# Side-chain chemistry of a minibinder at an exposed strand edge

An exposed β-strand poses two chemical problems for a binder: its backbone needs hydrogen-bonding partners, and its mixture of nonpolar and charged side chains needs a complementary surface. The site considered here, on a putative ATP/GTP-binding protein from Actinomycetes, combines such a strand with a nearby N-terminal segment. Variants of a 63-residue minibinder are ranked against it. All structures and binding effects are inferred by computation, and none is measured.

Target sequence: MAQIAIEQMHLSAINIGIAPEPGPDSIGLVGMPVWMWAKNPNAHTVGPITESASAGGITVTATATVLDITWDMGDGTEVVCNTAGTPYKPEFGRKDSPDCGHTYRKSSAGQTDDAYTVTATSSWVITWSGAGQTGTIRLDGLNRSTQIRIGEAQVLVN

Starting binder sequence: MKKYEVAIRVEFSEEDDRKWYVEVKSAKNKKEATEKGLDLLYTVAYALPEELKIEIDEVKQLN

Backbone model:
Amino acid sequence: MAQIAIEQMHLSAINIGIAPEPGPDSIGLVGMPVWMWAKNPNAHTVGPITESASAGGITVTATATVLDITWDMGDGTEVVCNTAGTPYKPEFGRKDSPDCGHTYRKSSAGQTDDAYTVTATSSWVITWSGAGQTGTIRLDGLNRSTQIRIGEAQVLVN
Amino acid sequence: MKKYEVAIRVEFSEEDDRKWYVEVKSAKNKKEATEKGLDLLYTVAYALPEELKIEIDEVKQLN
């Protein structure tokens, strides 16, 4: 029996890193790269984390790590990233993210709160071993959301 | 004996459900694979009480 301490791992959705930043003081632009990443990643949000459980002289050890992060960008696009993403820094300018990014083709005007809702869902793989046996469990559905505003640049039209 | 993946959905609320994909290394058929997969999942949850809604989404033979 693989009694595993998955509940004791306290696995959690990632904290969302995104550029342009969420909030009322920030607006992104159609046609400009958006960067997505796991903010302040740790063992509970991206792994790896290992826990053991023992019963009746048998110890089962399990290790969990994030497999990928699926980003629902709110515009009908999903982006599957198999890394934690690269945090944006101002010195990167207008470059695309090297590993986890998106570019909007329409402004967010008309969406709820005139913003796209961006949802990051992490998928985990959990391997366990004990008593001469091994196994694998996958867990999906751990998610968190934020909102970003995307406007149109009037200068670009001209 | 055949290997299966049992997809189990555990519903906490209308907007919050978790999807477990449990590998069963040996079962005679899909019925036995389901029983073994639920037993394994049962060991990882505090309890699978009547108030949690659990559905089998798919039982897929892997070999």
């Amino acid at each position: 029996m693989a009694q595993i301490a998955i509940e004791q791992m306290h696995l959690s959705a990632i904290n969302i890193g995104i550029a342009p930043e969420p909030g009322p003081d920030s607006i992104g632009l159609v046609g400009m790269p958006v960067w997505m990443w796991a903010k302040n990643p740790n063992a509970h949000t991206v792994g790896p984390i290992t826990e053991s459980a023992s019963a009746g002289g048998i110890t089962v050890t399990a290790t969990a790590t994030v497999l990928d992060i699926t980003w629902d960008m709110g515009d009908g696009t999903e982006v599957v990233c198999n890394t934690a993403g690269t945090p944006y820094k101002p010195e990167f300018g207008r470059k695309d993210s090297p590993d986890c990014g998106h570019t909007y083709r329409k402004s967010s005007a008309g969406q709820t709160d005139d913003a796209y809702t961006v949802t990051a869902t992490s998928s985990w793989v959990i391997t366990w071993s004990g008593a001469g046996q091994t196994g694998t469990i996958r867990l999906d559905g751990l998610n968190r959301s934020t909102q970003i505003r995307i406007g149109e640049a009037q200068v670009l039209v001209n | 004996m055949k290997k299966y993946e049992v997809a189990i959905r555990v519903e906490f609320s209308e907007e919050d459900d978790r999807k477990w994909y449990v590998e069963v290394k040996s079962a005679k058929n899909k019925k036995e694979a389901t029983e073994k997969g639920l037993d394994l999942l049962y060991t990882v949850a505090y309890a699978l009480p009547e108030e949690l809604k659990i559905e089998i989404d798919e039982v897929k033979q892997l070999n």

In the starting model, Lys19, Tyr21 and Glu23 of the binder's second strand form backbone hydrogen bonds with target Asp140, Arg138 and Thr136, respectively. Binder Glu5 makes a salt bridge with target Arg138, and Val44 in the binder's helix rests against target Ile6 and Ile137. Each design is made from, and compared with, the parent sequence, meaning the highest-ranked variant up to that point.

## The pairing strand and the adjacent helix

Design 1 changes lysine 19 to tryptophan and glutamate 23 to tyrosine, at strand positions whose backbones pair with target Asp140 and Thr136. It is predicted to bind worse than the starting sequence, which remains the parent. No reliable bound arrangement emerges. Two bulky rings may disturb the pairing, or the lost charges may matter, but the substitutions cannot be judged separately.

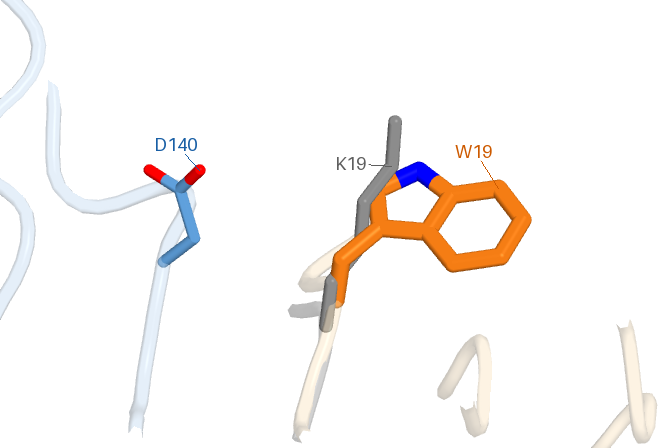
Lysine 19 to tryptophan is overlaid on the parent's pose near target Asp140, with the old side chain gray, the new one orange and the target blue. Only one of the repeated predictions is pictured each time, with dashes for its possible hydrogen bonds; some don't hold up in repeat predictions, and the text doesn't count them.

Design 2 changes leucine 40 to arginine in the binder's helix, where the leucine has no persistent contact with the target. The substitution is predicted to be harmful and is dropped. The binder's placement becomes uncertain, possibly because a long, charged side chain is poorly accommodated near the nonpolar target residues Trp128 and Ile137.

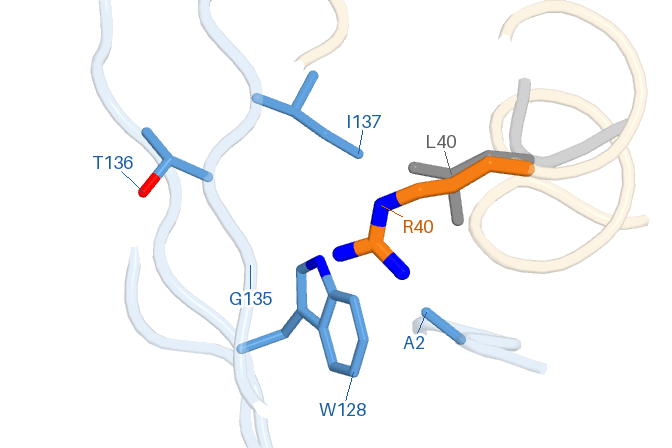
Leucine 40 to arginine is overlaid on the parent's pose, near target Ala2, Trp128 and Ile137.

In design 3, tryptophan 20 to glutamate accompanies leucine 40 to methionine. Unlike Leu40, the strand residue Trp20 is closely engaged, lying against target Ile6, Ile126, Ile137 and Leu139. The pair is predicted to diminish binding and is not retained. The modelled complex is unreliable. Placing a carboxylate in a hydrophobic patch is a likely cost, although the methionine may contribute.

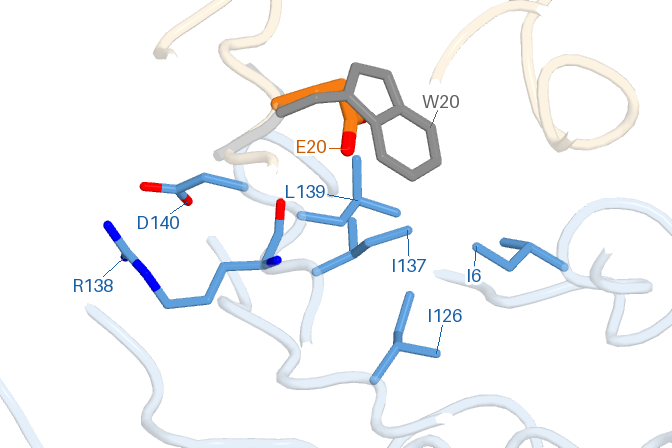
Tryptophan 20 to glutamate is overlaid on the parent's pose among target Ile6, Ile126, Ile137 and Leu139.

Design 4 changes only tryptophan 20 to proline, replacing the ring that covers those same aliphatic residues. It is predicted to bind worse, so the parent sequence stands. No well-defined complex results. Proline offers much less nonpolar surface, lacks an amide hydrogen and restricts the backbone, so it could compromise both the hydrophobic contact and the strand's shape.

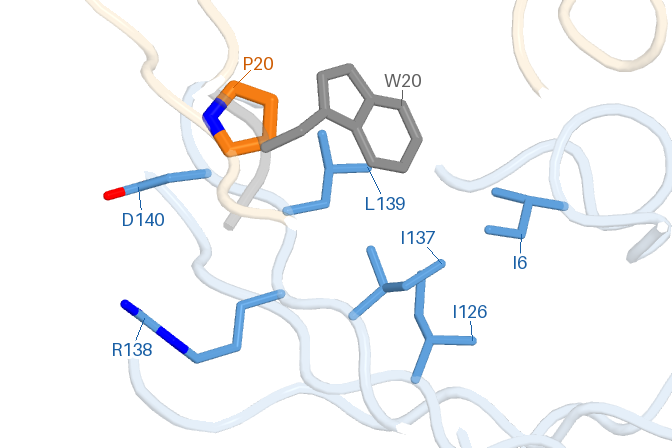
Tryptophan 20 to proline is overlaid on the parent's pose beside target Ile6, Ile126 and Ile137 through Asp140.

Design 5 changes leucine 40 to isoleucine, at the helix position that lacks a consistent target partner. This is predicted to boost binding, and the design becomes the parent sequence. Ile40 now meets target Trp128, and binder Glu23 settles against target Thr136. Isoleucine branches closer to the backbone than leucine, which may present its nonpolar surface more effectively to the indole ring, without the charge that arginine brings.

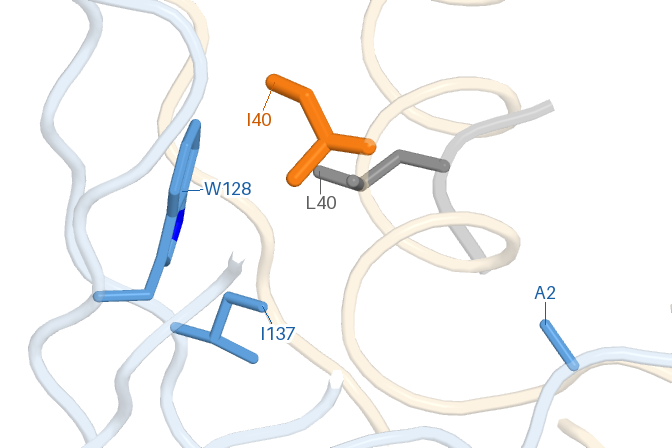
Leucine 40 to isoleucine is shown with target Ala2, Trp128 and Ile137.

## The strand ends and flanking loops

Design 6 changes arginine 18 to lysine near the start of the pairing strand, where the arginine lies along target Leu139 and Leu142. The exchange is predicted to be harmless but offers no clear gain, and Arg18 stays. Lysine keeps both leucine contacts, while binder Lys19 loses its close fit against target Asp140. A hydrocarbon stem ending in a positive charge, common to both residues, may be what suits this position.

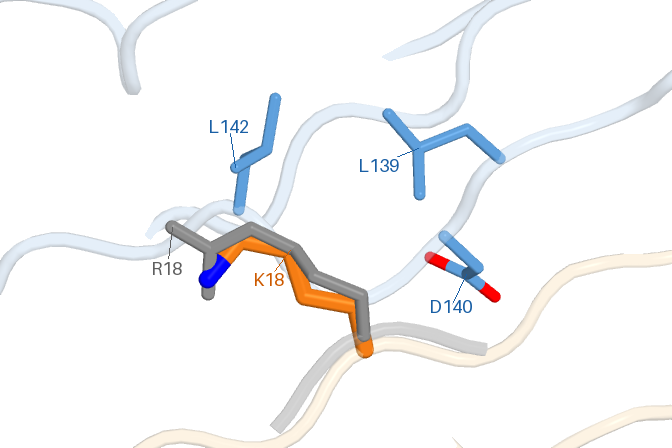
Arginine 18 to lysine is shown with target Leu139, Asp140 and Leu142.

Design 7 combines aspartate 17 to serine in the strand with tyrosine 46 to arginine in the loop after the helix. The original residues only graze target Gly141 and Ile4, respectively. The design is predicted to bind worse and is set aside. Ser17 remains marginal, Arg46 lies against target Ile4 and Glu7, and binder Lys19 eases away from target Asp140. The contacts do not clearly explain the result, but they show that an added contact need not mean better predicted binding.

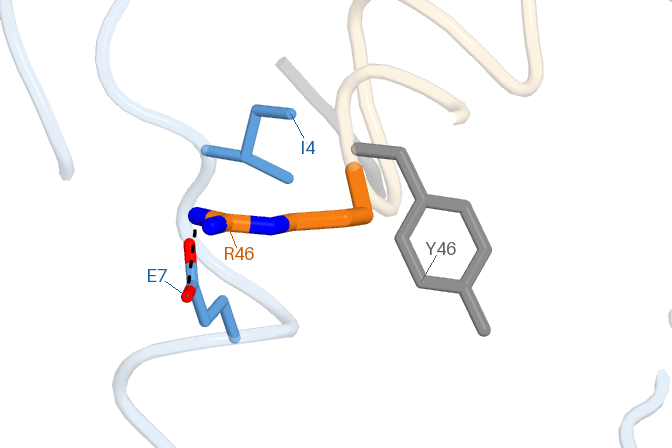
Tyrosine 46 to arginine is shown with target Ile4 and Glu7.

Design 8 alters two loop residues, lysine 25 to leucine and leucine 48 to lysine. Lys25 hydrogen-bonds to both the backbone and the side chain of target Thr134, whereas Leu48 has no regular partner on the target. Together the substitutions are predicted to diminish binding greatly, and neither is kept. The binder cannot be placed with confidence. Leucine's inability to replace those hydrogen bonds is a plausible cause, though it is not isolated here.

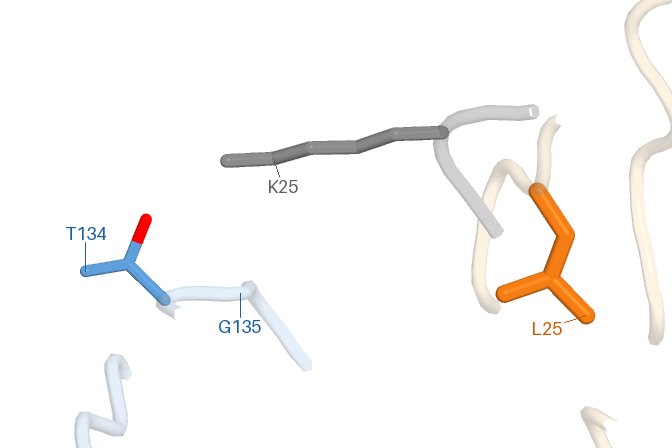
Lysine 25 to leucine is overlaid on the parent's pose beside target Thr134 and Gly135.

Design 9 changes alanine 45 to leucine at the end of the helix, where the alanine sits against target Ile6. It is predicted to bind far worse, and Ala45 is retained. The model gives no dependable arrangement of the two chains. The space here probably accommodates a methyl group and little more, so leucine may push the helix away from the target.

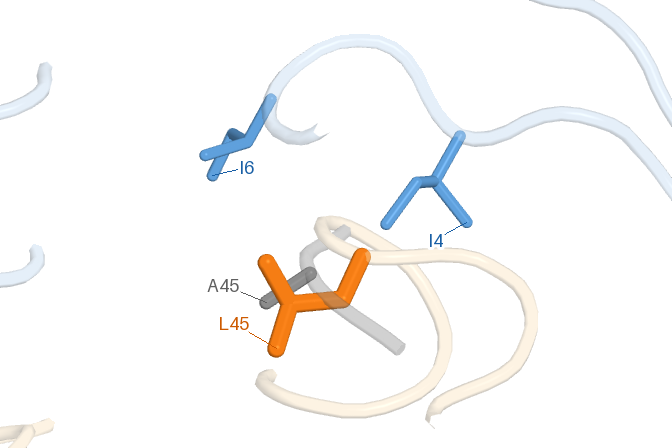
Alanine 45 to leucine is shown with target Ile4 and Ile6.

In design 10, the sole substitution is lysine 25 to tyrosine, at the loop residue that hydrogen-bonds to target Thr134. It is predicted to be very harmful and is discarded. The binding geometry is left unresolved. A rigid phenol presumably cannot reproduce the reach and bonding of lysine's flexible, amine-tipped chain, a reading that also fits the leucine in design 8.

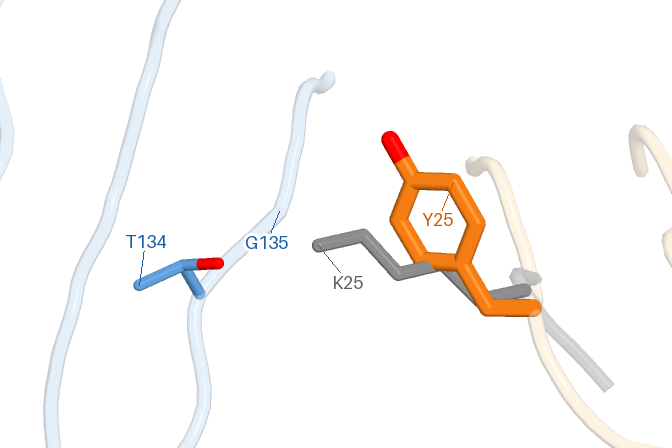
Lysine 25 to tyrosine is overlaid on the parent's pose beside target Thr134 and Gly135.

## The two faces of the pairing strand

Design 11 changes lysine 19 to tyrosine. In the parent sequence, Lys19 pairs with the backbone of target Asp140 and also leans against that residue. Predicted binding is essentially unchanged, and the lysine stays. Tyr19 preserves both interactions and reaches target Gly141, while binder Trp20 loses touch with target Ile126. The tolerance probably arises because the hydrogen bond belongs to the main chain, and it suggests that an aromatic ring here is not in itself the problem in design 1.

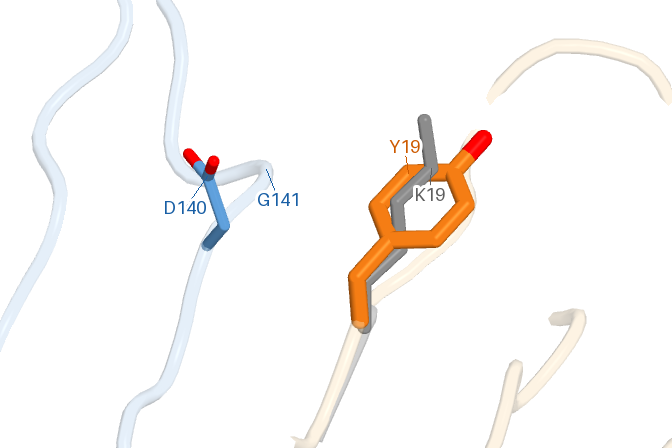
Lysine 19 to tyrosine is shown with target Asp140 and Gly141.

Design 12 pairs tryptophan 20 to valine with threonine 43 to isoleucine. Trp20 spans the target's aliphatic patch, and Thr43 in the helix lightly brushes target Ile4 and Val60. This combination is predicted to diminish binding and is not carried forward. No trustworthy complex is obtained. Valine suits a strand and is nonpolar, but may be too small to stand in for the indole. An effect of Ile43 cannot be excluded.

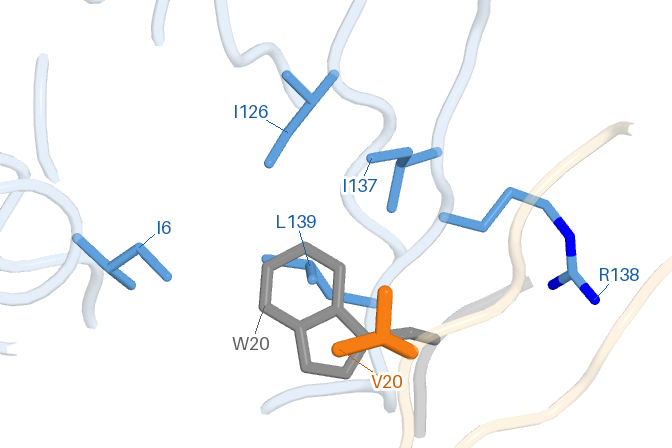
Tryptophan 20 to valine is shown with target Ile6, Ile126, Ile137 and Leu139.

## The rim of the interface

Design 13 changes aspartate 17 to isoleucine and leucine 48 to asparagine. Asp17 skims target Gly141, and the loop residue Leu48 makes no sustained contact. The design is predicted to bind better and becomes the parent sequence. Ile17 only brushes target Asp140 and Gly141, Asn48 remains unengaged, and binder Glu23 loses its snug fit against target Thr136, so the contacts do not explain the gain. Isoleucine's preference for strands, or the removal of a negative charge near target Asp140, might help, but neither substitution is tested alone.

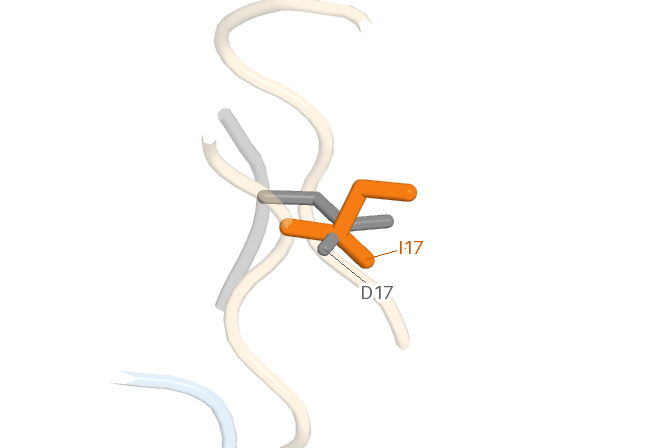
Aspartate 17 to isoleucine is shown, with no target residue near enough to be drawn.

Design 14 combines glutamate 32 to aspartate in the helix with tyrosine 46 to valine in the following loop. Glu32 has no lasting target contact, and Tyr46 makes only glancing contact with target Ile4 and Glu7. The pair is predicted to boost binding greatly, and both substitutions enter the parent sequence. Asp32 stays unengaged and Val46 just reaches target Ile4. Elsewhere, binder Glu23 closes onto target Thr136 and adds a hydrogen bond to its backbone, while Trp20 parts from target Ile126. The benefit may be indirect, through a small reseating of the binder, and cannot be assigned to either substitution.

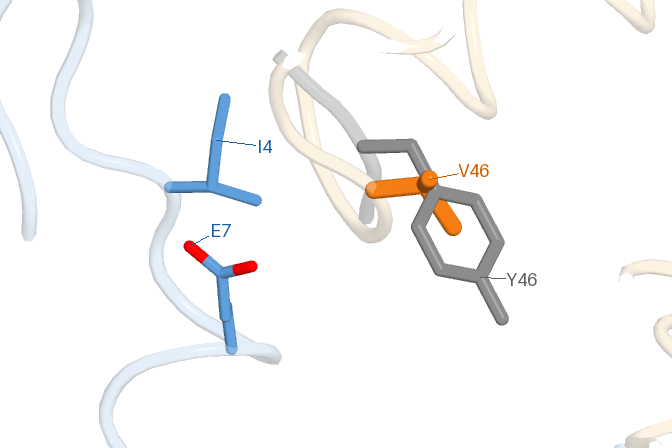
Tyrosine 46 to valine is shown with target Ile4 and Glu7.

## Side chains along the paired strands

Design 15 changes valine 22 to alanine and valine 46 to alanine. Val22 presses against target Ile137 from the strand, whereas Val46 scarcely meets target Ile4. The variant is predicted to bind far worse, and both valines are kept. Ala22 only grazes target Thr136, and Ala46 remains marginal. Binder Glu23 loses its added interactions with target Thr136, and Ala47 leaves target Ile4, although Ile40 now reaches target Ile137. Trimming the two side chains probably loosens the fit beyond their own positions.

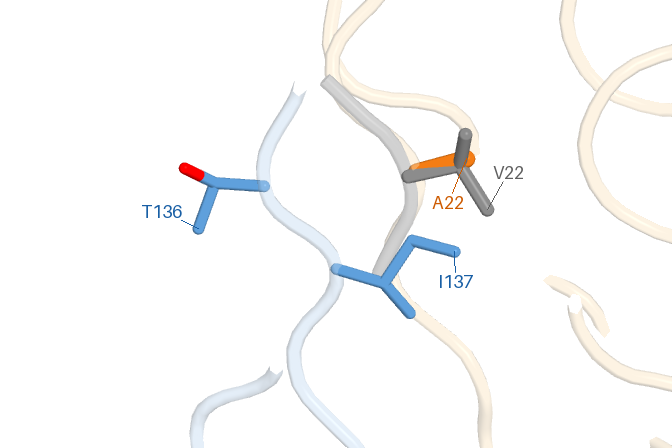
Valine 22 to alanine is shown with target Thr136 and Ile137.

Design 16 changes tyrosine 21 to aspartate and glutamate 23 to asparagine. These residues pair with and lie against target Arg138 and Thr136, respectively, and Glu23 supplies its extra hydrogen bond. The substitutions are predicted to be very harmful together and are rejected. The binder has no well-supported position on the target. Although aspartate could in principle attract the arginine, both new residues are short and relatively poor strand formers, which may undermine the pairing.

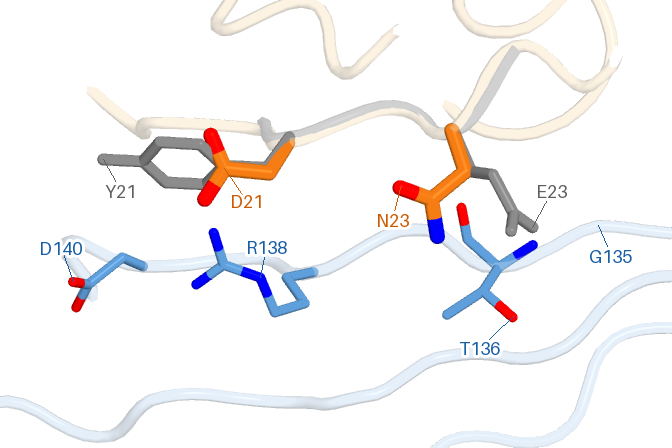
Tyrosine 21 to aspartate and glutamate 23 to asparagine are overlaid on the parent's pose, opposite target Thr136 and Arg138.

In design 17, tyrosine 21 to glutamine is joined by alanine 47 to isoleucine. Tyr21 lies alongside target Arg138, and the loop residue Ala47 nestles against target Ile4. Binding is predicted to diminish sharply, leaving the parent sequence in place. Gln21 keeps the backbone bond and contact with target Arg138, but Ile47 only skims target Glu7. Binder Val44 loses target Val60, and Glu23 fits less closely against target Thr136. Extra bulk may displace the loop, and the missing aromatic ring may also count.

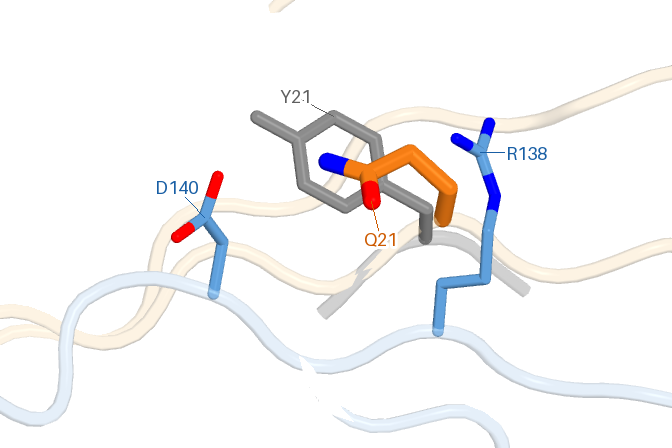
Tyrosine 21 to glutamine is shown with target Arg138 and Asp140.

Design 18 changes arginine 18 to methionine and lysine 25 to glutamine. Arg18 rests on target Leu139 and Leu142, and Lys25 hydrogen-bonds to target Thr134. The design is predicted to bind much worse and is not adopted. Met18 keeps both leucine contacts and adds target Gly141, but Gln25 merely brushes target Thr134 and Gly135, and binder Glu23 loses its extra hydrogen bond. The missing bonds are a likely cause, in line with the other substitutions of Lys25, although the lost charge at position 18 may also matter.

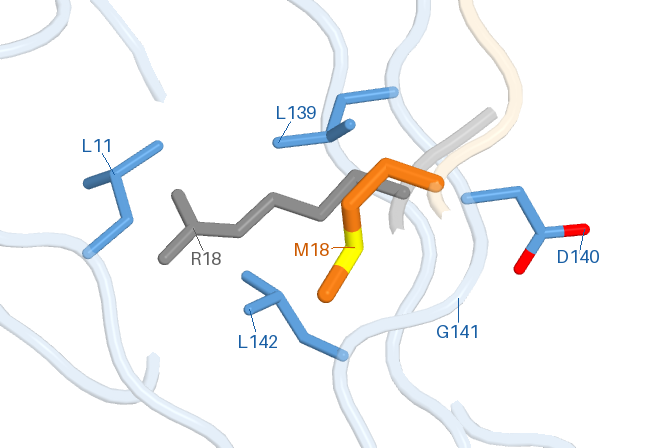
Arginine 18 to methionine is shown with target Leu11, Leu139, Gly141 and Leu142.

Design 19 changes arginine 18 to tyrosine alone, at the same contact with target Leu139 and Leu142. This is predicted to be strongly harmful, and the arginine is retained. Tyr18 touches both leucines as well as target Gly141, so lost contacts do not account for the result. Since lysine is tolerated in an earlier parent, the position may favor a positive charge on a flexible chain.

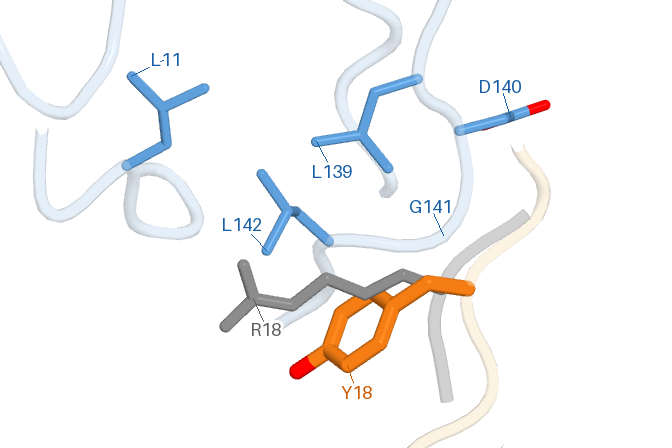
Arginine 18 to tyrosine is shown with target Leu11, Leu139, Gly141 and Leu142.

## The interface as a whole

Design 14 ranks highest and is predicted to bind far better than the starting sequence, with a confidently modelled interface. It carries aspartate 17 to isoleucine, glutamate 32 to aspartate, leucine 40 to isoleucine, tyrosine 46 to valine and leucine 48 to asparagine.

Final binder sequence: MKKYEVAIRVEFSEEDIRKWYVEVKSAKNKKDATEKGLDILYTVAVANPEELKIEIDEVKQLN

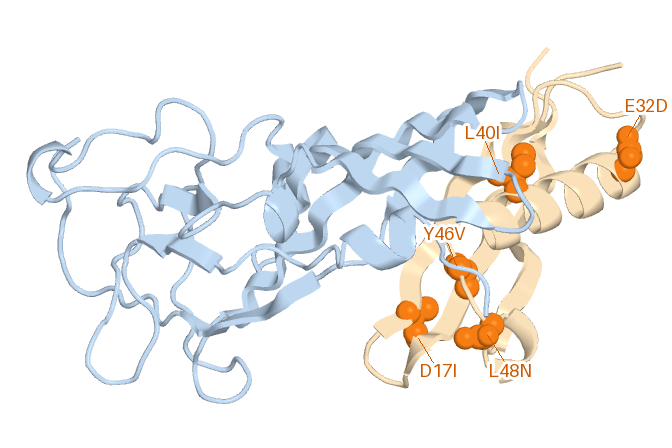
The whole final complex is shown with the target pale blue, the binder pale orange and the side chains that differ from the start as orange spheres.

The predictions favor a binder strand that pairs through positions 19, 21 and 23 with target Asp140, Arg138 and Thr136, backed by a closely fitted nonpolar surface. The large ring of binder Trp20 covers target Ile6, Ile137 and Leu139, with Val22 and Val44 alongside and the β-branched Ile40 against target Trp128. Small side chains appear to suit the target's N-terminal segment, most clearly at binder Ala45 and more tentatively at Ala47.

Around this core, the models favor a long, positively charged residue at binder position 18 and a lysine at 25 to hydrogen-bond with target Thr134. Binder Tyr21 and Glu23 also appear worth keeping, although they are changed only in combinations, and the salt bridge from Glu5 to target Arg138 persists untested. Position 19 accepts lysine or tyrosine, while the predicted gains at positions 17, 32, 46 and 48 belong to pairs of substitutions. The predictions argue against poor strand formers in the pairing segment, charges in the hydrophobic patch, smaller core side chains, added bulk at position 45, and tyrosine in place of the basic residues at 18 and 25.